The target is 2-amino-4-hydroxy-6-hydroxymethyldihydropteridine pyrophosphokinase from Pseudomonadota.

Target sequence: MPASRRCTCACANRRRPSPCCAARLAWKSSAAVNAVAEHPGRLSGDAVPTGPVRAHVGLGGNIGDRKANLETAISRLGETPGITLVARSSFIGTEPWGKTDQEWFLNAAIAVDTTLSARQLLETCLAVETAMGRVREEKWGPRIIDLDILTYGDALIDEEGLQVPHPYIAEREFVLEPLAEIAPDLMIGGKTVRELLNKD

Starting nanobody, numbered sequentially along the chain: DVQLQASGGGSVQAGGSLRLSCVASQNISSFDRLGWYRQVPGSQRERVALIAGGNAFYAGSVEGRFTISRDNAKNSIYLQMNNLKPEDSAVYYCRAANEGQYWGQGTQVTVSS

Modelled complex:
């Protein structure tokens, strides 16, 4: 489990989805090796949509002026040709684990309509992250902003570097809370965001 | 700067009801998230109920029995707790959040079998 990679999960490395994908068979059967599955929503990450696709992006940051950084990231995404901002959550503060003198994380979720492929949307998120920079140049150093694709329509994508829906949504309250604010009825792995937030 | 005053806890027999209240020192319409949490000694504080984006969300263990509500005119957040069970015994904390988060001091709920 690459514990230090916030954008990846142990499920991705072992190709086993998180508990939020309780229908692991439905996800994995759709991604079955060498099988051309006729499954609604299965999509190549490179497929260019014929019309706008509703996607959701998670945002997080704990460095510098966190509110300004999230606002900048949202603005840059919304200015990208092929991306239209549809909704944004409020920002949610999350205390740093075990340390009281560190800055709190701010997290948010946005809904966009996009004409970009899922891979192009990922590349845009990565470009925004890179343009906004990192505090350290190490592989594990904190970024000023983290942008994660949460969903891309109803697509199931399991490609190197691109897993949609995001494999950790059901395990991350800081994703579920802002997502519930803008899309409580969004289906993820056979459950709505509301249902995922309500589990104990 | 933001103060939350929780009240309404007490002792009740199983099957009974309680209504918790939480009064904020500021206009609660300025908060994006309003909630109730509970904690048993030695355990992590857990979310019981949340209002966000005009929707209410509940922990599975309390769904159908508890109702969170707000009264913006009274700057108050409520938790109506019905059909209480011994496992509902805990200290209950209200929470109001935006970019920061603020907690009430807690109110004890004790449910006797």
């Amino acid at each position: 489990m690459p514990a230090s990679r916030r954008c990846t999960c142990a499920c991705a490395n072992r190709r086993r989805p998180s508990p939020c994908c309780a229908a692991r068979l439905a996800w994995k059967s759709s991604a079955a090796v060498n099988a051309v599955a006729e499954h609604p929503g299965r999509l190549s990450g490179d497929a260019v949509p014929t019309g706008p696709v509703r996607a959701h992006v998670g945002l997080g940051g704990n460095i510098g002026d966190r509110k300004a950084n999230l606002e900048t990231a949202i603005s840059r995404l919304g200015e990208t040709p092929g991306i239209t901002l549809v909704a944004r959550s409020s920002f949610i503060g999350t205390e740093p684990w075990g340390k009281t003198d560190q800055e709190w994380f701010l997290n948010a979720a946005i809904a966009v309509d996009t004409t970009l492929s899922a891979r192009q949307l990922l590349e845009t998120c990565l470009a925004v992250e890179t343009a906004m920079g990192r505090v350290r140049e190490e592989k594990w150093g904190p970024r000023i902003i983290d942008l994660d694709i949460l969903t891309y329509g109803d697509a199931l994508i399991d490609e190197e570097g691109l897993q949609v829906p995001h494999p950790y949504i059901a395990e991350r309250e800081f994703v579920l809370e802002p997502l519930a604010e803008i899309a409580p009825d969004l289906m993820i792995g056979g459950k709505t965001v509301r249902e995922l937030l309500n589990k104990d | 700067d933001v103060q939350l005053q929780a009240s309404g806890g007490g002792s009740v027999q199983a099957g009974g009801s309680l209504r918790l209240s939480c009064v904020a020192s500021q206009n609660i319409s300025s908060f994006d998230r309003l909630g109730w949490y509970r904690q048993v000694p030695g355990s992590q504080r857990e979310r019981v109920a949340l209002i966000a984006g005009g929707n209410a969300f509940y922990a599975g263990s309390v769904e159908g029995r508890f109702t969170i509500s707000r009264d913006n005119a009274k700057n108050s957040i409520y938790l109506q707790m019905n059909n209480l069970k011994p496992e509902d015994s805990a200290v209950y904390y209200c929470r109001a959040a935006n970019e920061g988060q603020y907690w009430g001091q807690g109110t004890q709920v004790t449910v006797s079998s």

Every structure here is computed, so take each effect on binding as a prediction rather than a measurement.

## Variant 1: position 57

We begin with glycine in place of Phe57, in the binder's CDR2. The ring rests against the target's Ala180, Pro184, Arg194 and Leu197. On this prediction, the mutation would make binding far weaker. No reliable pose emerges, probably because glycine leaves a largely greasy patch uncovered.

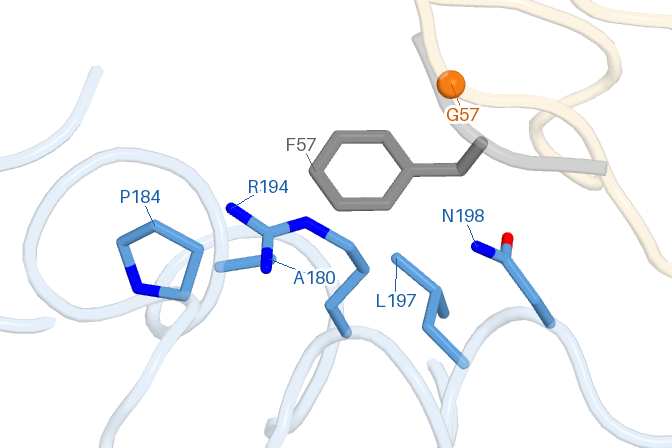
Glycine in place of Phe57 near Ala180, Pro184, Arg194 and Leu197, with the old side chain gray, the new residue orange and the target's residues blue. Dashes in these pictures mark polar contacts in a single prediction; some don't hold up in repeat predictions, and the text doesn't count them.

## Variant 2: position 57

Now try proline in place of Phe57, facing the same patch. The predicted effect on binding is strongly negative, and the pose is again uncertain. Proline is nonpolar, but it may be too short, and it constrains the backbone.

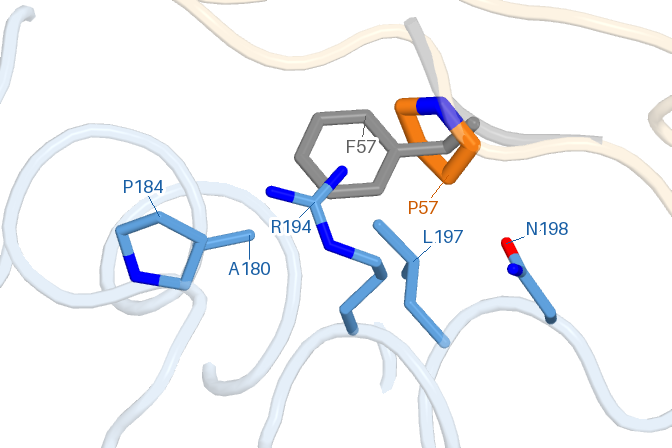
Proline in place of Phe57, laid onto the earlier pose beside Ala180, Pro184, Arg194 and Leu197.

## Variant 3: position 55

Nearby in CDR2, Asn55 hydrogen-bonds to the target's Arg194. With serine in place of Asn55, the target is expected to find the binder a looser partner. The model cannot place the complex confidently; perhaps serine lacks the reach of the amide.

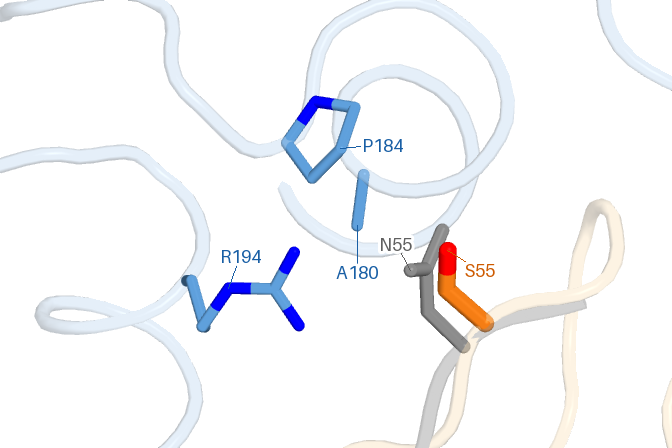
Serine in place of Asn55, with Ala180, Pro184 and Arg194.

## Variant 4: position 100

Over in CDR3, we put arginine in place of Gly100, which just grazes the target's Trp104. On this prediction, binding would be essentially no different. Arginine only brushes the target's Gln102, and a new contact between binder Arg45 and target Trp97 brings no evident benefit. The starting design remains the incumbent, our best so far.

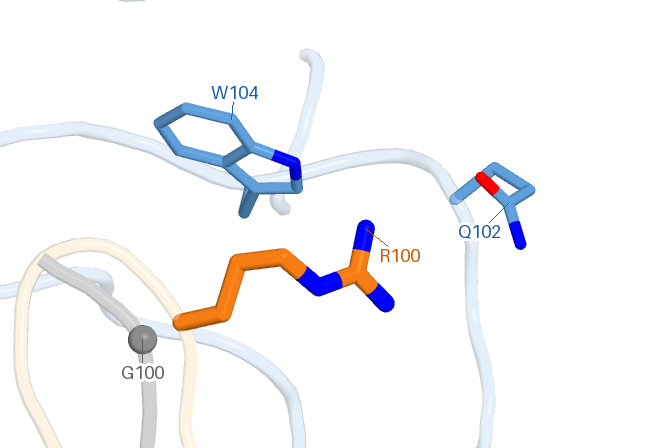
Arginine in place of Gly100, with Gln102 and Trp104.

## Variant 5: position 33

Next comes phenylalanine in place of Arg33, in CDR1. The arginine hydrogen-bonds to the target's Ser90, leans on Ile92 and forms salt bridges with Glu177 and Glu181. The predicted effect on binding is strongly positive, and this becomes the incumbent.

The ring lies against all those residues and Pro178 too, bridging a strand and a helix. Among other shifts, binder Asp32 now hydrogen-bonds to Ser90, and binder Ala52 meets Glu181. Despite its acidic residues, this site seems to value a broad, flat surface above salt bridges.

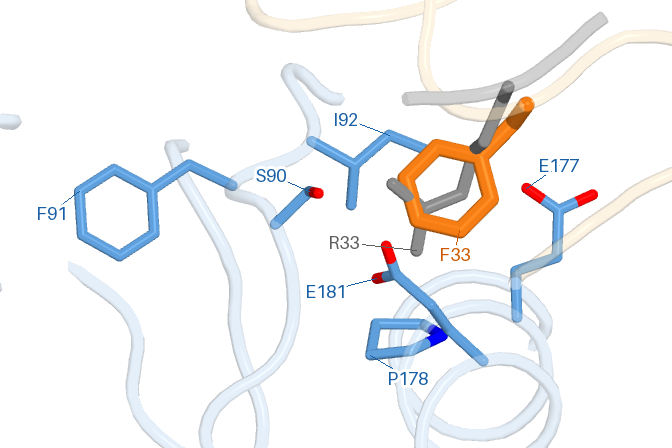
Phenylalanine in place of Arg33, with Ser90, Ile92, Glu177, Pro178 and Glu181.

## Variant 6: positions 52 and 97

Here we have leucine in place of Ala52 and valine in place of Ala97. These alanines touch the target's Glu181 and Ile92, respectively. If both mutations go in, the target is predicted to find a much looser partner. There is no dependable pose. Crowding is plausible, though we cannot say which mutation is responsible.

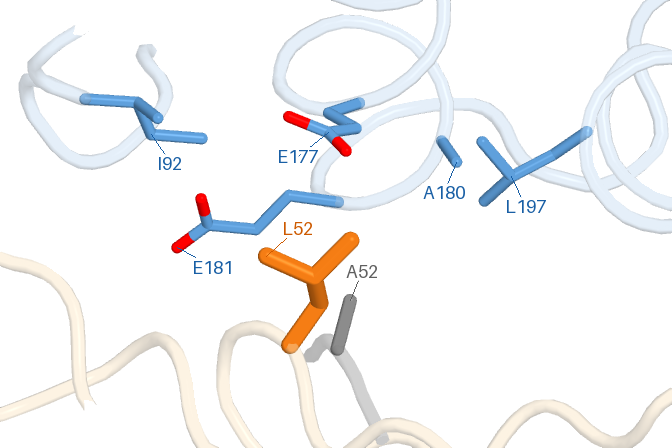
Leucine in place of Ala52, with Glu177, Ala180, Glu181 and Leu197.

## Variant 7: positions 57 and 100

This variant combines isoleucine in place of Phe57, on the Ala180 and Leu197 patch of the target, with tyrosine in place of Gly100, which skims the target's Trp104. On this prediction, the pair would make binding stronger, and both join the incumbent.

Isoleucine gives up Pro184 but keeps Ala180, Arg194 and Leu197. Binder Ala52 now touches Ala180 and binder Asn55 hydrogen-bonds to its backbone, suggesting that CDR2 sits closer. Tyrosine hydrogen-bonds to the target's Glu103 and rests on Trp104. This variant alone cannot divide the credit.

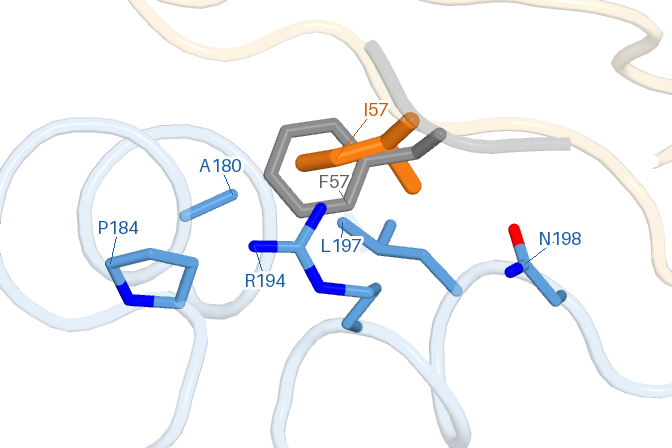
Isoleucine in place of Phe57, with Ala180, Pro184, Arg194 and Leu197.

## Variant 8: position 32

Consider asparagine in place of Asp32, in CDR1. The aspartate hydrogen-bonds to the target's Ser90 and lies close to Glu181. The predicted effect on binding is positive, giving us a new incumbent. Asparagine keeps the Ser90 contacts with nearly the same shape, so the gain likely comes from removing repulsion between negative charges.

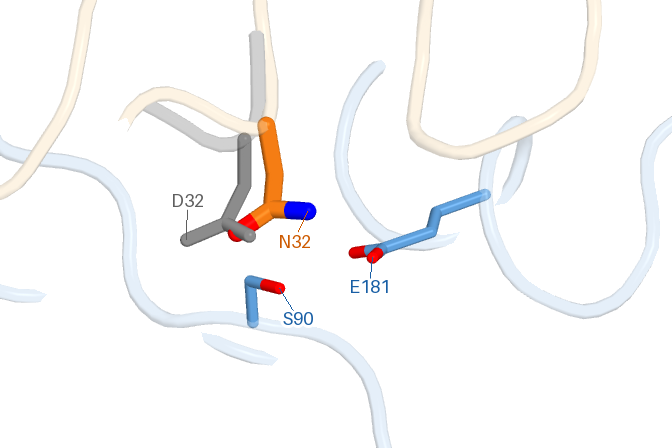
Asparagine in place of Asp32, with Ser90 and Glu181.

## Variant 9: position 100

Now we put arginine in place of Tyr100, whose partners on the target are Glu103 and Trp104. The target is expected to find this a roughly unchanged partner, so tyrosine stays. Arginine forms a salt bridge with Glu103 and still touches Trp104. The charge pair may be worth little because water competes for both sides.

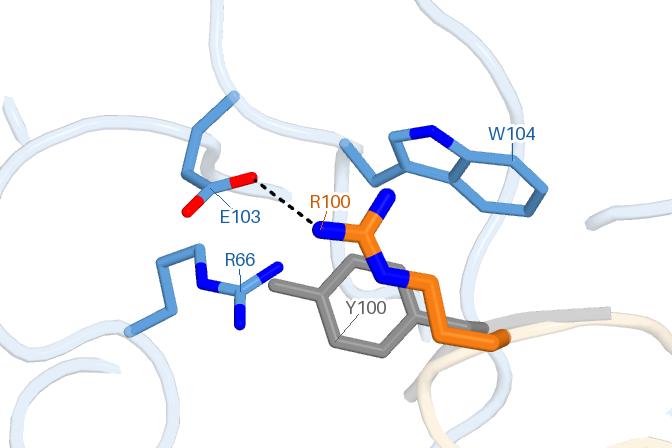
Arginine in place of Tyr100, with Arg66, Glu103 and Trp104.

## Variant 10: position 33

What about leucine in place of Phe33, the ring spanning the target's Ser90, Ile92, Glu177, Pro178 and Glu181? On this prediction, binding would be weaker. Leucine reaches only Ile92 and Glu177, while binder Leu50 loses Glu177 and binder Ala97 loses Ile92. Being hydrophobic is apparently not enough; the breadth of the ring seems to matter.

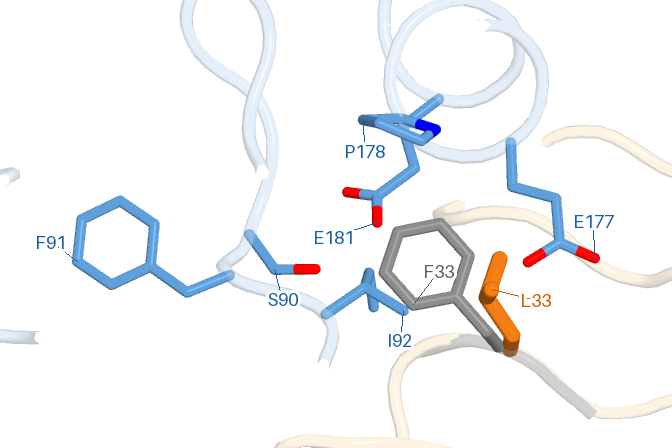
Leucine in place of Phe33, with Ser90, Ile92, Glu177, Pro178 and Glu181.

## Variant 11: positions 99 and 100

In CDR3, we try isoleucine in place of Glu99 and tryptophan in place of Tyr100. The glutamate pairs with the target's Lys67 and touches Leu106, while the tyrosine meets Glu103 and Trp104. The predicted effect on binding is negative.

Isoleucine contacts Trp104 and Leu106 and makes a backbone hydrogen bond with the target's Gly93, but the salt bridge is gone. Tryptophan finds no lasting contact, and binder Gln101 loses Trp104. Either mutation could be responsible.

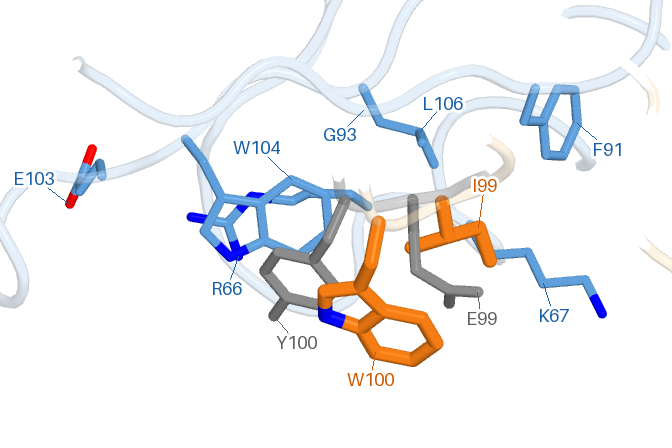
Isoleucine in place of Glu99 and tryptophan in place of Tyr100, with Lys67, Gly93, Glu103, Trp104 and Leu106.

## Variant 12: positions 57 and 95

Take asparagine in place of Ile57, together with leucine in place of Arg95. The isoleucine covers the target's Ala180, Arg194 and Leu197, and the CDR3 arginine forms a salt bridge with Glu177. The target is predicted to find this a far looser partner, and no convincing pose appears. A polar group on the greasy patch, the lost charge pair, or both could explain it.

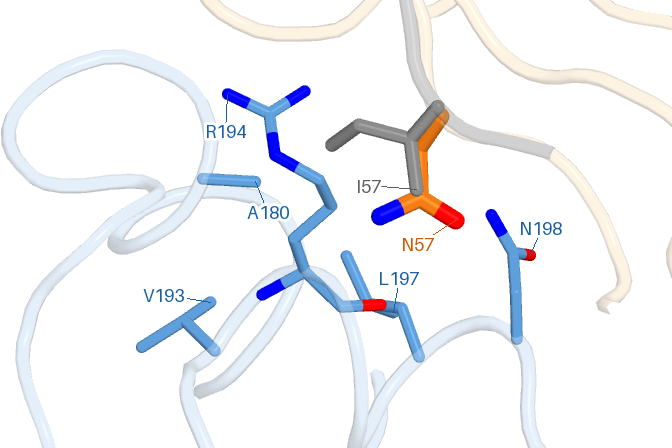
Asparagine in place of Ile57, laid onto the earlier pose beside Ala180, Arg194, Leu197 and Asn198.

## Variant 13: position 32

We return to CDR1 for serine in place of Asn32, which touches and hydrogen-bonds to the target's Ser90. On this prediction, binding would be about the same, and we keep asparagine. Serine preserves that hydrogen bond, though binder Ser61 loses one to the target's Asp200. A neutral polar residue seems sufficient beside Glu181.

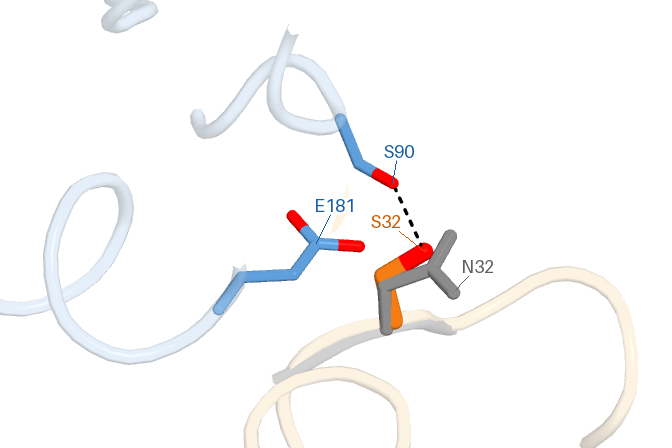
Serine in place of Asn32, with Ser90 and Glu181.

## Variant 14: position 100

Now put glycine in place of Tyr100, removing the side chain that meets the target's Glu103 and Trp104. The predicted effect on binding is neutral, and the incumbent stands. Glycine hardly reaches Trp104, so the tyrosine's contacts appear dispensable. That points to Ile57 as the likely source of the gain in variant 7.

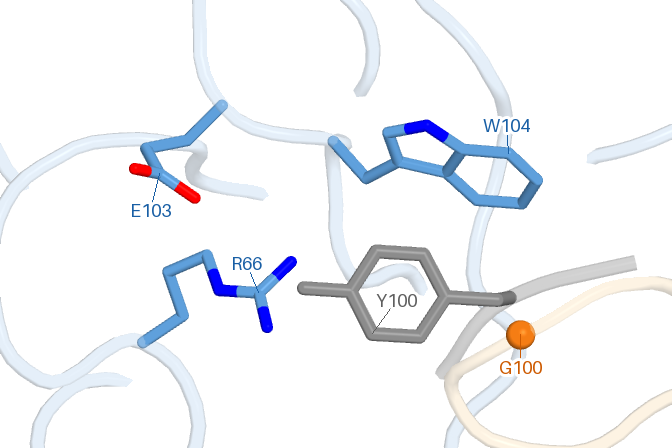
Glycine in place of Tyr100, with Arg66, Glu103 and Trp104.

## Variant 15: positions 33 and 97

Here we use valine in place of both Phe33 and Ala97. Each original residue touches the target's Ile92, and the ring also covers Ser90, Glu177, Pro178 and Glu181. The target is expected to find the result a looser partner. Both valines reach only Ile92, and binder Leu50 and Ile57 lose Glu177 and Ala180, respectively. Losing the ring is the likelier cause, given the leucine result, but the mutations are not separated.

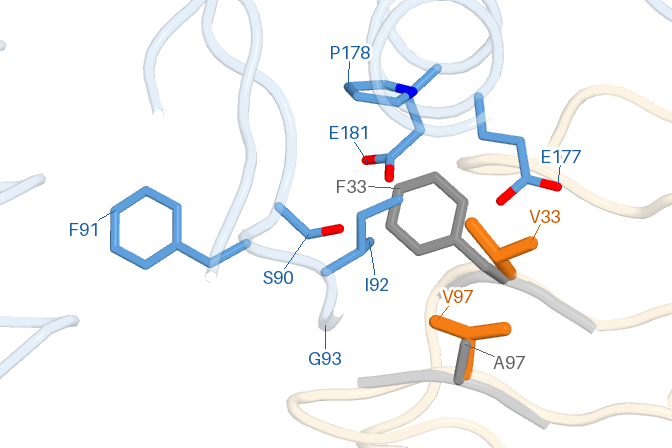
Valine in place of Phe33 and of Ala97, with Ser90, Ile92, Glu177, Pro178 and Glu181.

## Variant 16: position 97

Next is serine in place of Ala97, which sits against the target's Ile92. On this prediction, binding would be no different to speak of, so alanine stays. Serine makes the same contact, presumably because it is nearly the same size.

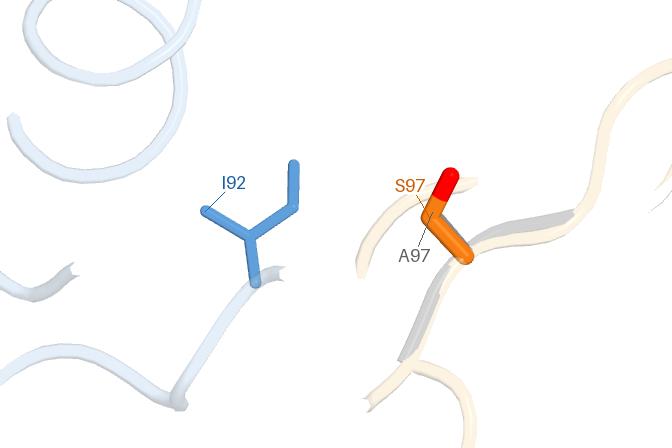
Serine in place of Ala97, with Ile92.

## Variant 17: position 33

Try tyrosine in place of Phe33, between the target's Ile92 strand and Glu177 helix. The predicted effect on binding is neutral, and phenylalanine stays. Tyrosine keeps the ring's contacts and adds hydrogen bonds to Glu181 and the Ser90 backbone, while binder Gly60 and Ser61 lose bonds to the target's Asp200. The new bonds may only repay those losses or the cost of shedding water.

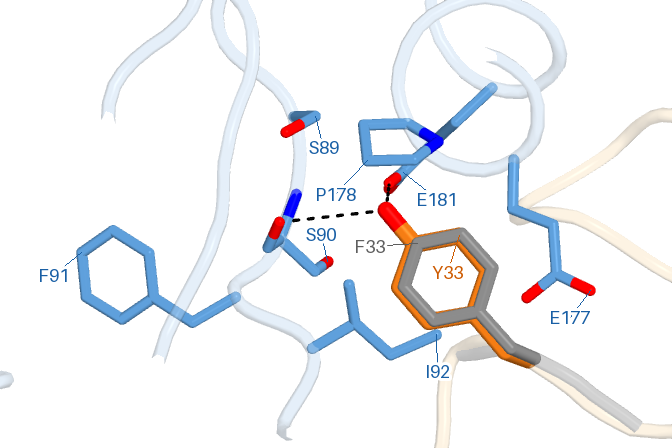
Tyrosine in place of Phe33, with Ser90, Ile92, Glu177, Pro178 and Glu181.

## Variant 18: position 57

We put tyrosine in place of Ile57, which lies against the target's Ala180, Arg194 and Leu197 and makes a backbone hydrogen bond to Asn198. The target is predicted to find this a looser partner. Tyrosine covers the same patch but loses that bond. Binder Ala52 parts from Ala180 and Glu181, and binder Asn55 loses the Ala180 backbone. The bulkier ring probably props CDR2 away from the helix.

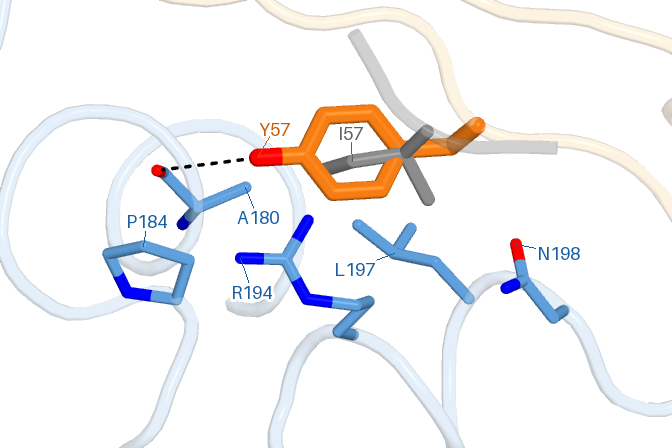
Tyrosine in place of Ile57, with Ala180, Pro184, Arg194, Leu197 and Asn198.

## What this target wants

The best design overall is variant 8, carrying Asn32, Phe33, Ile57 and Tyr100. It has a confidently modelled interface and is predicted to bind far better than the starting nanobody.

Final sequence: DVQLQASGGGSVQAGGSLRLSCVASQNISSFNFLGWYRQVPGSQRERVALIAGGNAIYAGSVEGRFTISRDNAKNSIYLQMNNLKPEDSAVYYCRAANEYQYWGQGTQVTVSS

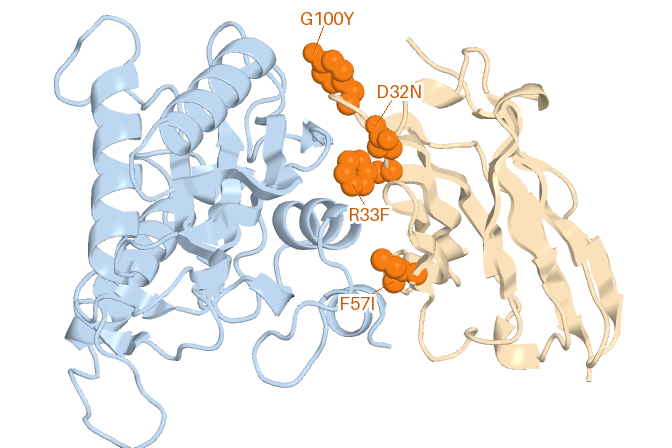
The whole final complex, with the target pale blue, the binder pale orange and the side chains that differ from the start as orange spheres.

The predictions favor an interface anchored by binder positions 33 and 57. Position 33 wants an aromatic ring, phenylalanine or tyrosine, spread over the target's Ile92, Pro178 and neighboring glutamates; arginine and leucine do less well. Position 57 wants a medium-sized hydrophobic side chain against the target's Ala180, Leu197 and the stem of Arg194. Isoleucine appears best, with tyrosine poorer and glycine or proline far poorer than even the original phenylalanine.

Around these anchors, the predictions favor a neutral polar residue at binder position 32 and asparagine over serine at 55. Position 100 accepts glycine, arginine or tyrosine about equally, and 97 accepts alanine or serine.

The binder's salt bridges are worth keeping as a precaution: Arg47 to the target's Glu173 and Glu177, Arg95 to Glu177, and Glu99 to Lys67. So are its small residues at 52 and 97. That advice is less certain, since Arg47 is never varied and the support for the others comes from paired mutations. Above all, the predictions favor avoiding a negative charge at position 32, losing the ring at 33 or stripping the hydrophobic side chain from 57.